# Reshaping a helical minibinder against a CdiI immunity protein

The starting design was a 63-residue minibinder with three helices, set against a largely helical patch on a CdiI immunity protein domain-containing protein from Chlorobiales. Nobody measured binding: every structure and outcome here was computed.

Target sequence: MPEPNPAFYCSKGITIDEIVRIYHKYCLDLNDPEEIWIEGYDEFLEYRSDIELRKAELTNALQTIVRWCDEVVLRDGLKYIEEFGEGLYDDLYRQKRYPTSHWWWYLDRIKLGTLQAPDLSKSV

Starting binder: MSRSRFPISRMSKEYVKEVVALLQEAEKRPEKLSPEDAEKIEELLYEVWKDPELWDYLVELLD

Predicted starting complex, target first:
């Protein structure tokens, strides 16, 4: 079965550094109940998909930050999605736009064991 | 006991360097990262979002 070819969410003028900063902020908020109320938090999955599409632009520093944020998402993201973000995991939306290699869209399948969790360790 | 009595609202550059070294070591040997050191790394990453100069410094150290 062919999987979708995702398109960029963010406008052409936003830098990869800024996208990573935004993703980082969303990931910090997943763990902080006092920060759960933030504007625009529903876009973090789209921002992470843009990072993947633009991964050739990541410096060592940005890659390191993304990996640490990904650990937070893998650990805590599903709790957030299930509690606050029902529209984020609309099957009609995600399955038409994002492949399973964009695992942040499919944390529910990872929990069920029907999708393999990503290996977030660095290449040695 | 040589603890600073200043409020913990900003990280010094020296402390940031120490935590970045922990982060870089964790990148090499993630299985050896203690929960205590992981907490320091998470705190650093939380604080750098609040402070653009600290973010720039973190990026400089990691590059």

The binder's W55 lay against target V20, R21, H24 and I65, while its W49 covered target K25 and L28. Binder L23, E27, I41 and L45 gathered around target W68, and the end of the chain rested by target A61 and T64.

Each design carried substitutions in the template, meaning the best binder so far.

## V48Y, W49Y and V59R

Computed binding went down with V48Y, W49Y and V59R. In the template, V48 had grazed target H24, W49 had covered target K25 and L28, and V59 had met target A61. The new design could not be placed reliably, and no single substitution could be blamed.

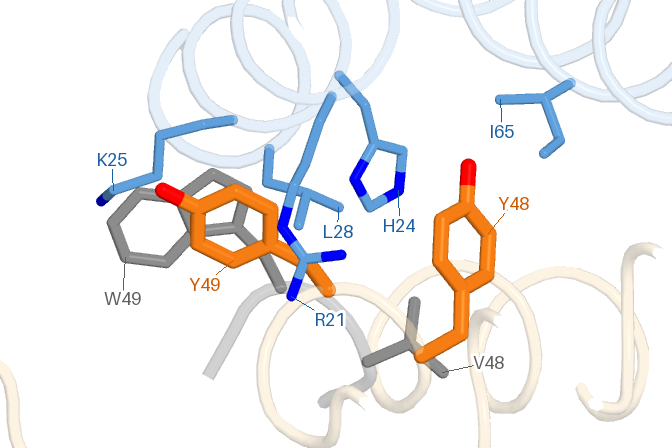
W49Y and V48Y near target H24, K25 and L28, with old side chains in gray, new ones in orange and target residues in blue. In every panel, a dashed line is a polar contact in that particular model; the text follows the consensus of the predictions, so the two can differ.

## E27A, I41A and Y46V

The calculation disfavored E27A, I41A and Y46V. These trimmed away the glutamate that had bonded to target R67 and W68, and shrank the side chains lying against target W68 and L28. Lost contact was a plausible cause, though the new pose was uncertain.

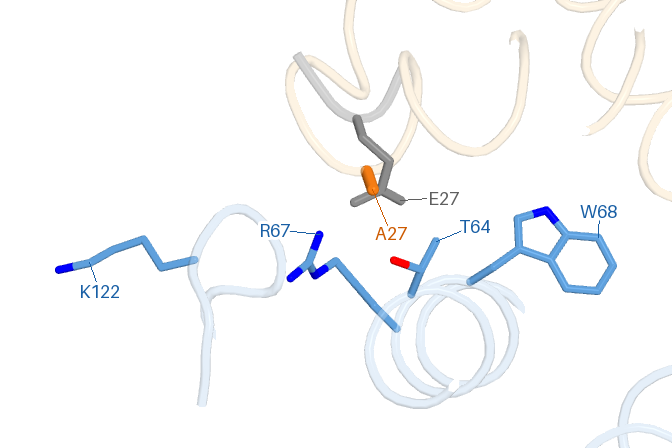
E27A beside target T64, R67 and W68.

## V48K and D63N

V48K with D63N was expected to give a weaker binder. One added a charge near target H24, and the other neutralized a residue that had hydrogen-bonded to the backbone of target A61. No dependable structure emerged to explain the result.

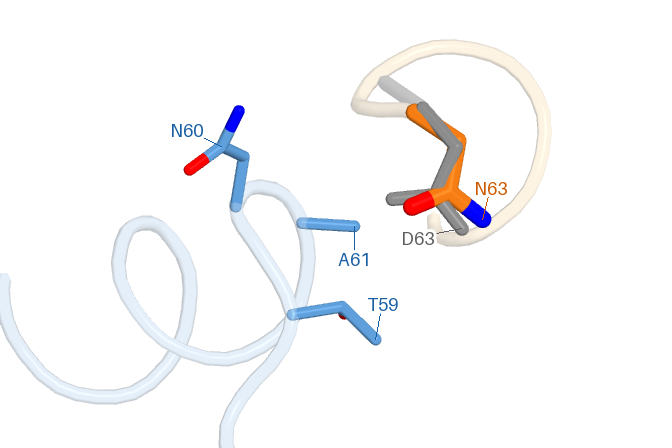
D63N beside target T59, N60 and A61.

## P52K

With P52K, computed binding went up, and this design became the template. Proline had made no lasting contact, whereas lysine lay along target R21, and binder W55 gained a hydrogen bond to target D17. The longer reach may have helped, as may relieving helix 3 of proline's backbone constraint.

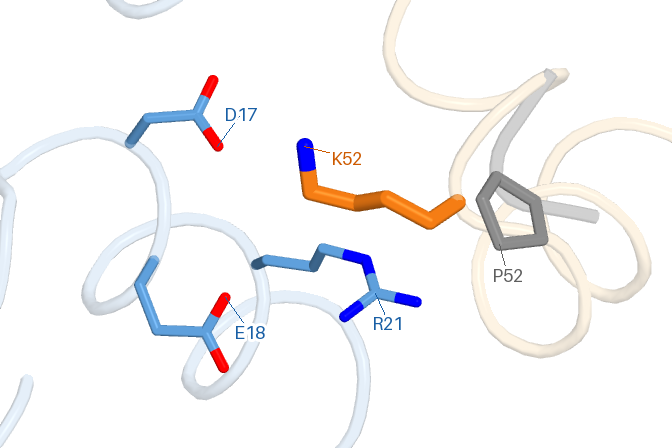
P52K beside target D17, E18 and R21.

## K52Q and L58E

K52Q and L58E sent computed binding sharply down. The lysine against target R21 was gone, and a carboxylate replaced a leucine near target I65. Charge in such nonpolar surroundings may have been costly, but the binder's placement was unresolved.

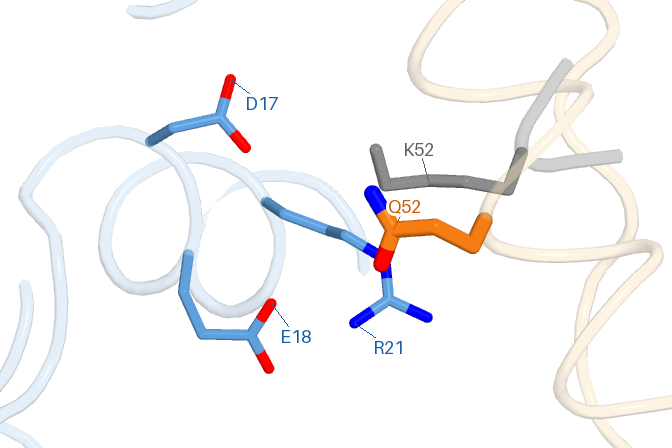
K52Q near target D17, E18 and R21.

## W49F and D63K

A weaker binder was predicted for W49F with D63K. W49 had lain against target K25 and L28, with its backbone bonded to target R21, while D63 had only brushed target A61. The effects of the smaller ring and the reversed charge could not be separated, and no clear pose was found.

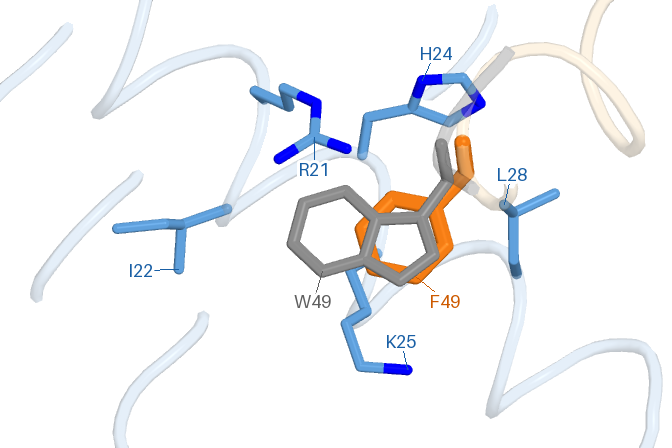
W49F near target R21, K25 and L28.

## L45Y, K52H and W55N

L45Y, K52H and W55N were strongly disfavored by the calculation. L45 had engaged target H24 and W68, K52 had met target R21, and W55 had spanned target V20, R21, H24 and I65. Asparagine probably could not fill the space of that broad ring, although any of the three changes may have unsettled the pose.

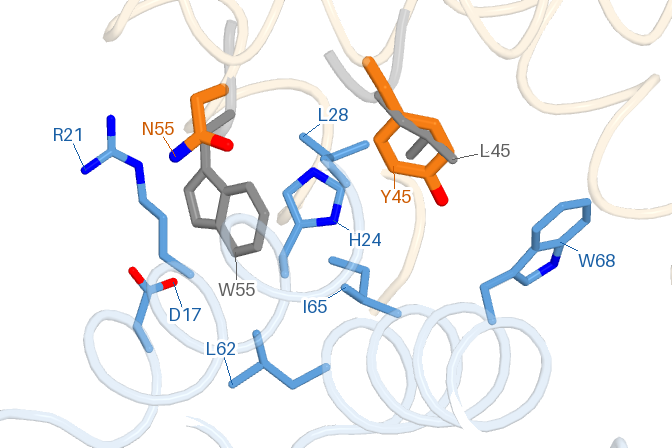
W55N and L45Y, laid onto the template's pose, near target R21, H24, I65 and W68.

## V48A

V48A left computed binding about level, and the template stayed. Valine had skimmed target R21 and H24, alanine still skimmed R21, and binder L33 picked up contact with target W68. The valine apparently contributed little.

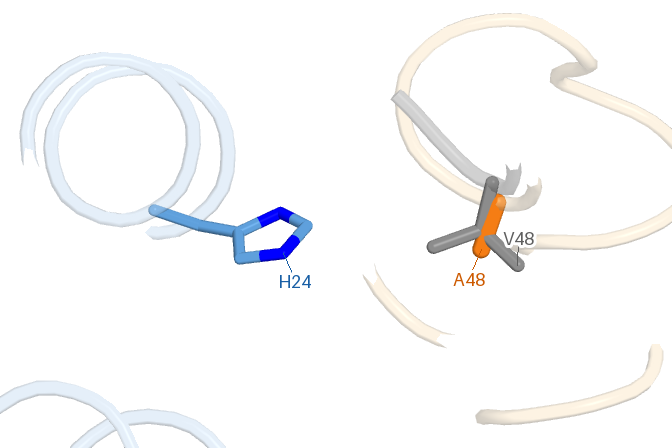
V48A beside target H24.

## E27N, Y46H and L62Q

Computed binding fell with E27N, Y46H and L62Q. E27 had hydrogen-bonded to target W68, Y46 had just reached target L28, and binder L62 had nestled against target A61, T64 and I65. Polar glutamine may have suited that last patch poorly, but there was no trustworthy pose to check.

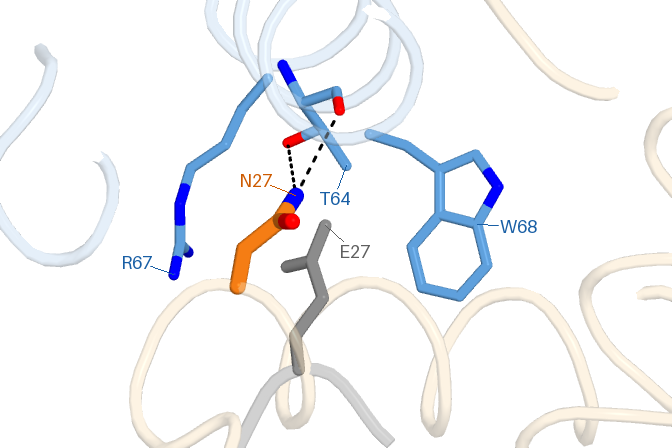
E27N near target T64, R67 and W68.

## Y15R, E42V and W49N

Y15R, E42V and W49N gave what was expected to be a much stronger binder, and all three entered the template. N49 kept the backbone bond to target R21 and added hydrogen bonds to that residue's backbone and to target H24. V42 lightly touched target L28, and position 15 stayed out of steady contact.

Elsewhere, binder L58 and L62 reached target W68 as binder I41 left it, and binder L45 traded its backbone bond to target H24 for contact with target L28. The compact amide at 49, able to both donate and accept hydrogen bonds, offered an attractive explanation, but it was never tested alone.

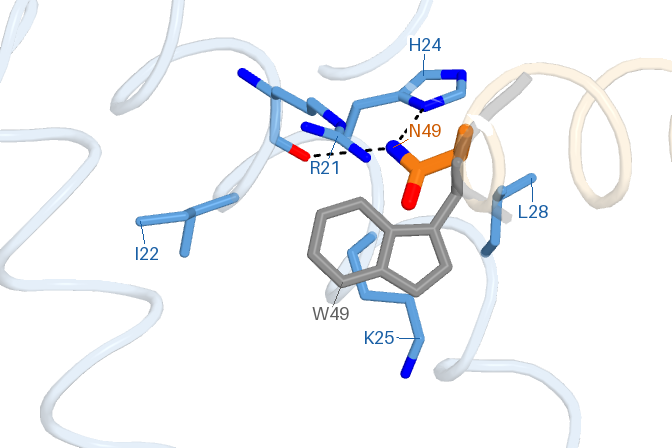
W49N among target R21, H24, K25 and L28.

## Y46R

Y46R made little difference to computed binding and was not kept. Tyrosine had contacted target K25, L28 and D29, while arginine held on to L28 and formed salt bridges with target D29 and D32. Such charge pairs may only have repaid the cost of shedding water.

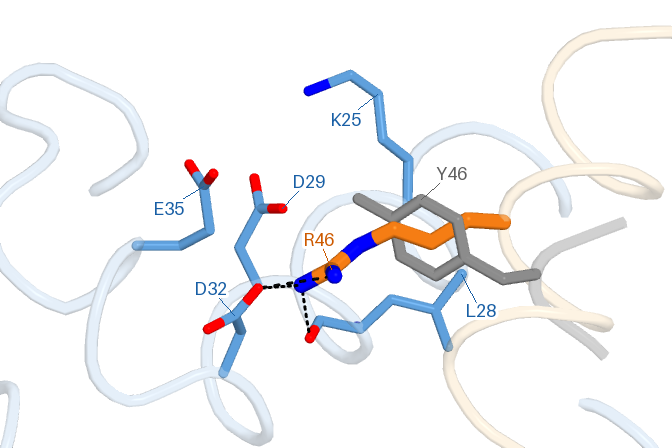
Y46R near target L28, D29 and D32.

## L23D

The calculation disfavored L23D. Leucine had rested on target W68, but aspartate scarcely reached it, and binder E27 lost its hydrogen bond to the same ring. A short, charged side chain seemed a poor partner for this aromatic surface.

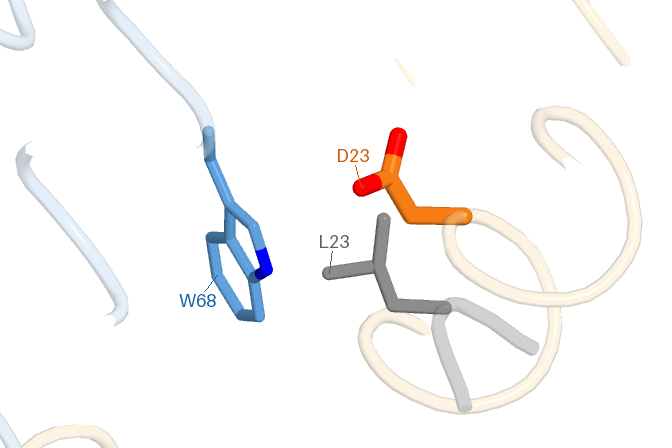
L23D beside target W68.

## E27A

On its own, E27A lowered computed binding. Glutamate had formed a salt bridge with target R67 and a hydrogen bond to target W68, and alanine replaced neither. These polar contacts appeared to matter.

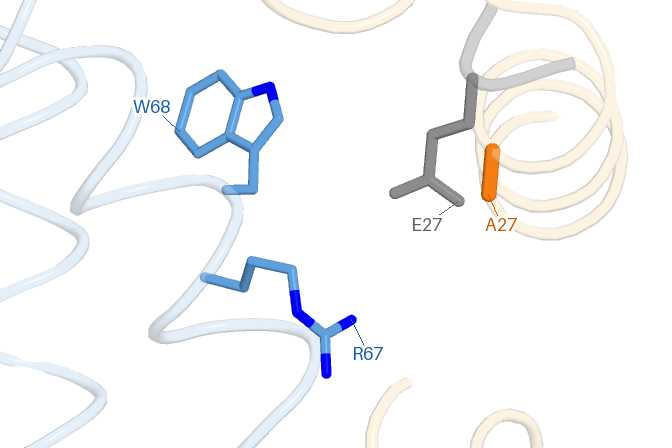
E27A beside target R67 and W68.

## I41L and Y46V

I41L with Y46V was favored by the calculation and became the template. L41 reached target W68, as binder V42 and L45 now did too, while V46 kept target L28 but gave up target K25 and D29. Binder E27 lost its bond to W68, binder L58 left that ring, and L45 left target L28. Closer nonpolar packing of helix 2 around the tryptophan may have outweighed those losses.

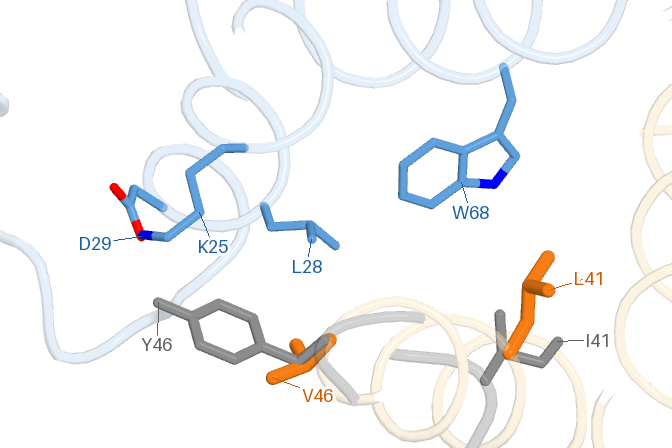
Y46V and I41L with target K25, L28, D29 and W68.

## L41Y and L58Y

Computed binding dropped steeply with L41Y and L58Y. Y58 made fuller contact with target I65, and binder V59 reached target L62, but binder positions 41 and 42 both lost their hold on target W68. The bulkier rings may have shifted helix 2.

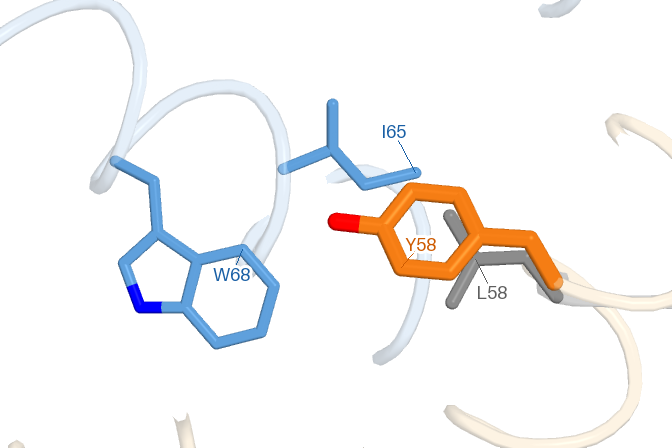
L58Y near target I65 and W68.

## L62W

L62W was expected to make a far weaker binder. Tryptophan retained target A61 and T64 but lost target I65. Although binder L45 regained target L28, binder L23 and V42 came away from target W68, suggesting that the large ring disturbed packing well beyond its own site.

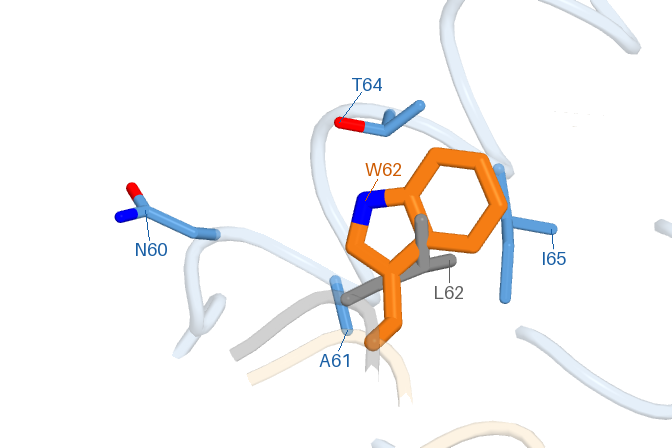
L62W against target A61, T64 and I65.

## D63N

With D63N alone, computed binding was essentially unchanged, and the template stood. Asparagine preserved the contacts with target A61 and added a hydrogen bond to target T59, to no evident benefit. The side chain's charge seemed dispensable.

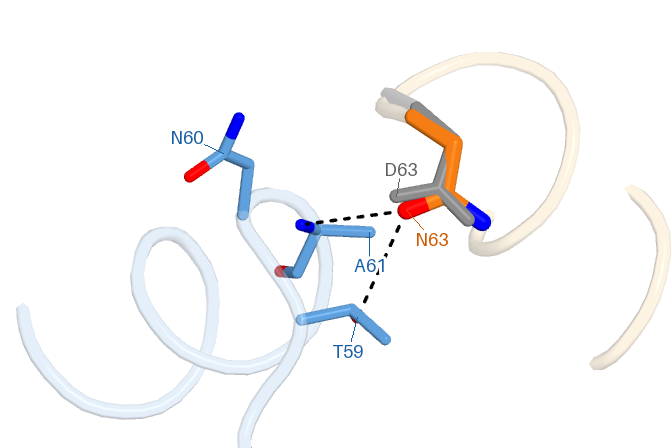
D63N near target T59, N60 and A61.

## L23M and W55Y

The calculation heavily disfavored L23M with W55Y. L23 had leaned on target W68, and W55 had combined broad packing with a hydrogen bond to target D17. Tyrosine may have been too small to do both jobs, but the pose was unreliable and methionine could have shared the blame.

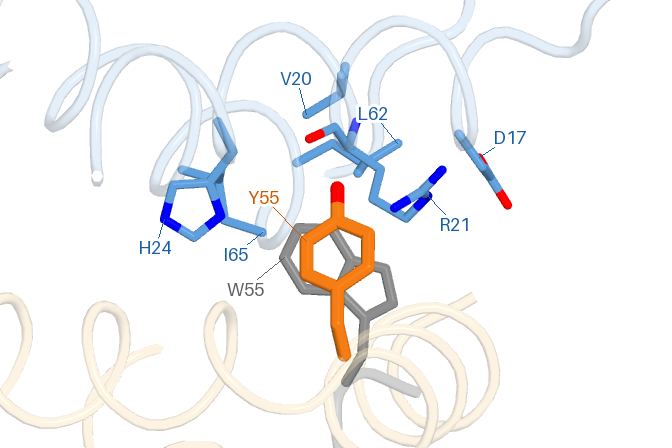
W55Y among target D17, V20, R21, H24 and I65.

## L58F

L58F brought computed binding down. Phenylalanine pressed on target I65, which leucine had only grazed, and binder V59 met target L62, yet binder V42 lost target W68. The design containing L58Y had made the same trade, suggesting that bulk here came at the expense of packing on the tryptophan.

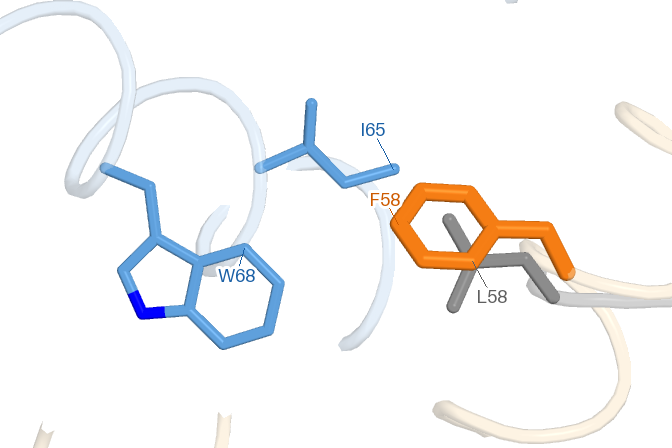
L58F near target I65 and W68.

## Y15R, I41L, E42V, Y46V, W49N and P52K together

The best design overall carried these six substitutions. It had a confidently modelled interface and was expected to be a much stronger binder than the starting design.

Final binder: MSRSRFPISRMSKERVKEVVALLQEAEKRPEKLSPEDAEKLVELLVEVNKDKELWDYLVELLD

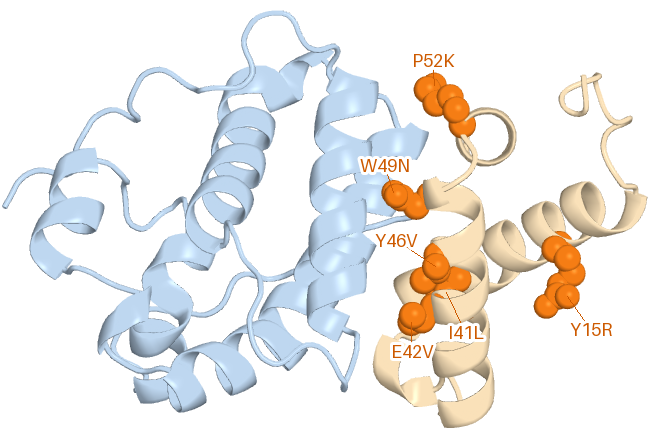
The whole final complex, with the target in pale blue, the binder in pale orange and side chains that differ from the start as orange spheres.

The predictions favored aliphatic side chains around target W68, supplied by binder L23, L41, V42 and L45, with binder E27 pairing with target R67 alongside. They also favored leucine at binder position 62, against target A61, T64 and I65.

Across the site, the preferred design used N49 to hydrogen-bond with target R21 and H24, and K52 to lie along target R21 and pair with target D17. Binder W55 bridged target V20, R21, H24 and I65. Both designs that replaced it fared far worse, though neither changed it alone. Binder positions 46, 48 and 63 were more forgiving, accepting valine or arginine, alanine, and asparagine, respectively.

The predictions argued against aspartate at binder position 23, removing the carboxylate at 27, and aromatic bulk at 58 or 62. With those larger rings, new contacts elsewhere did not appear to make up for lost packing around target W68.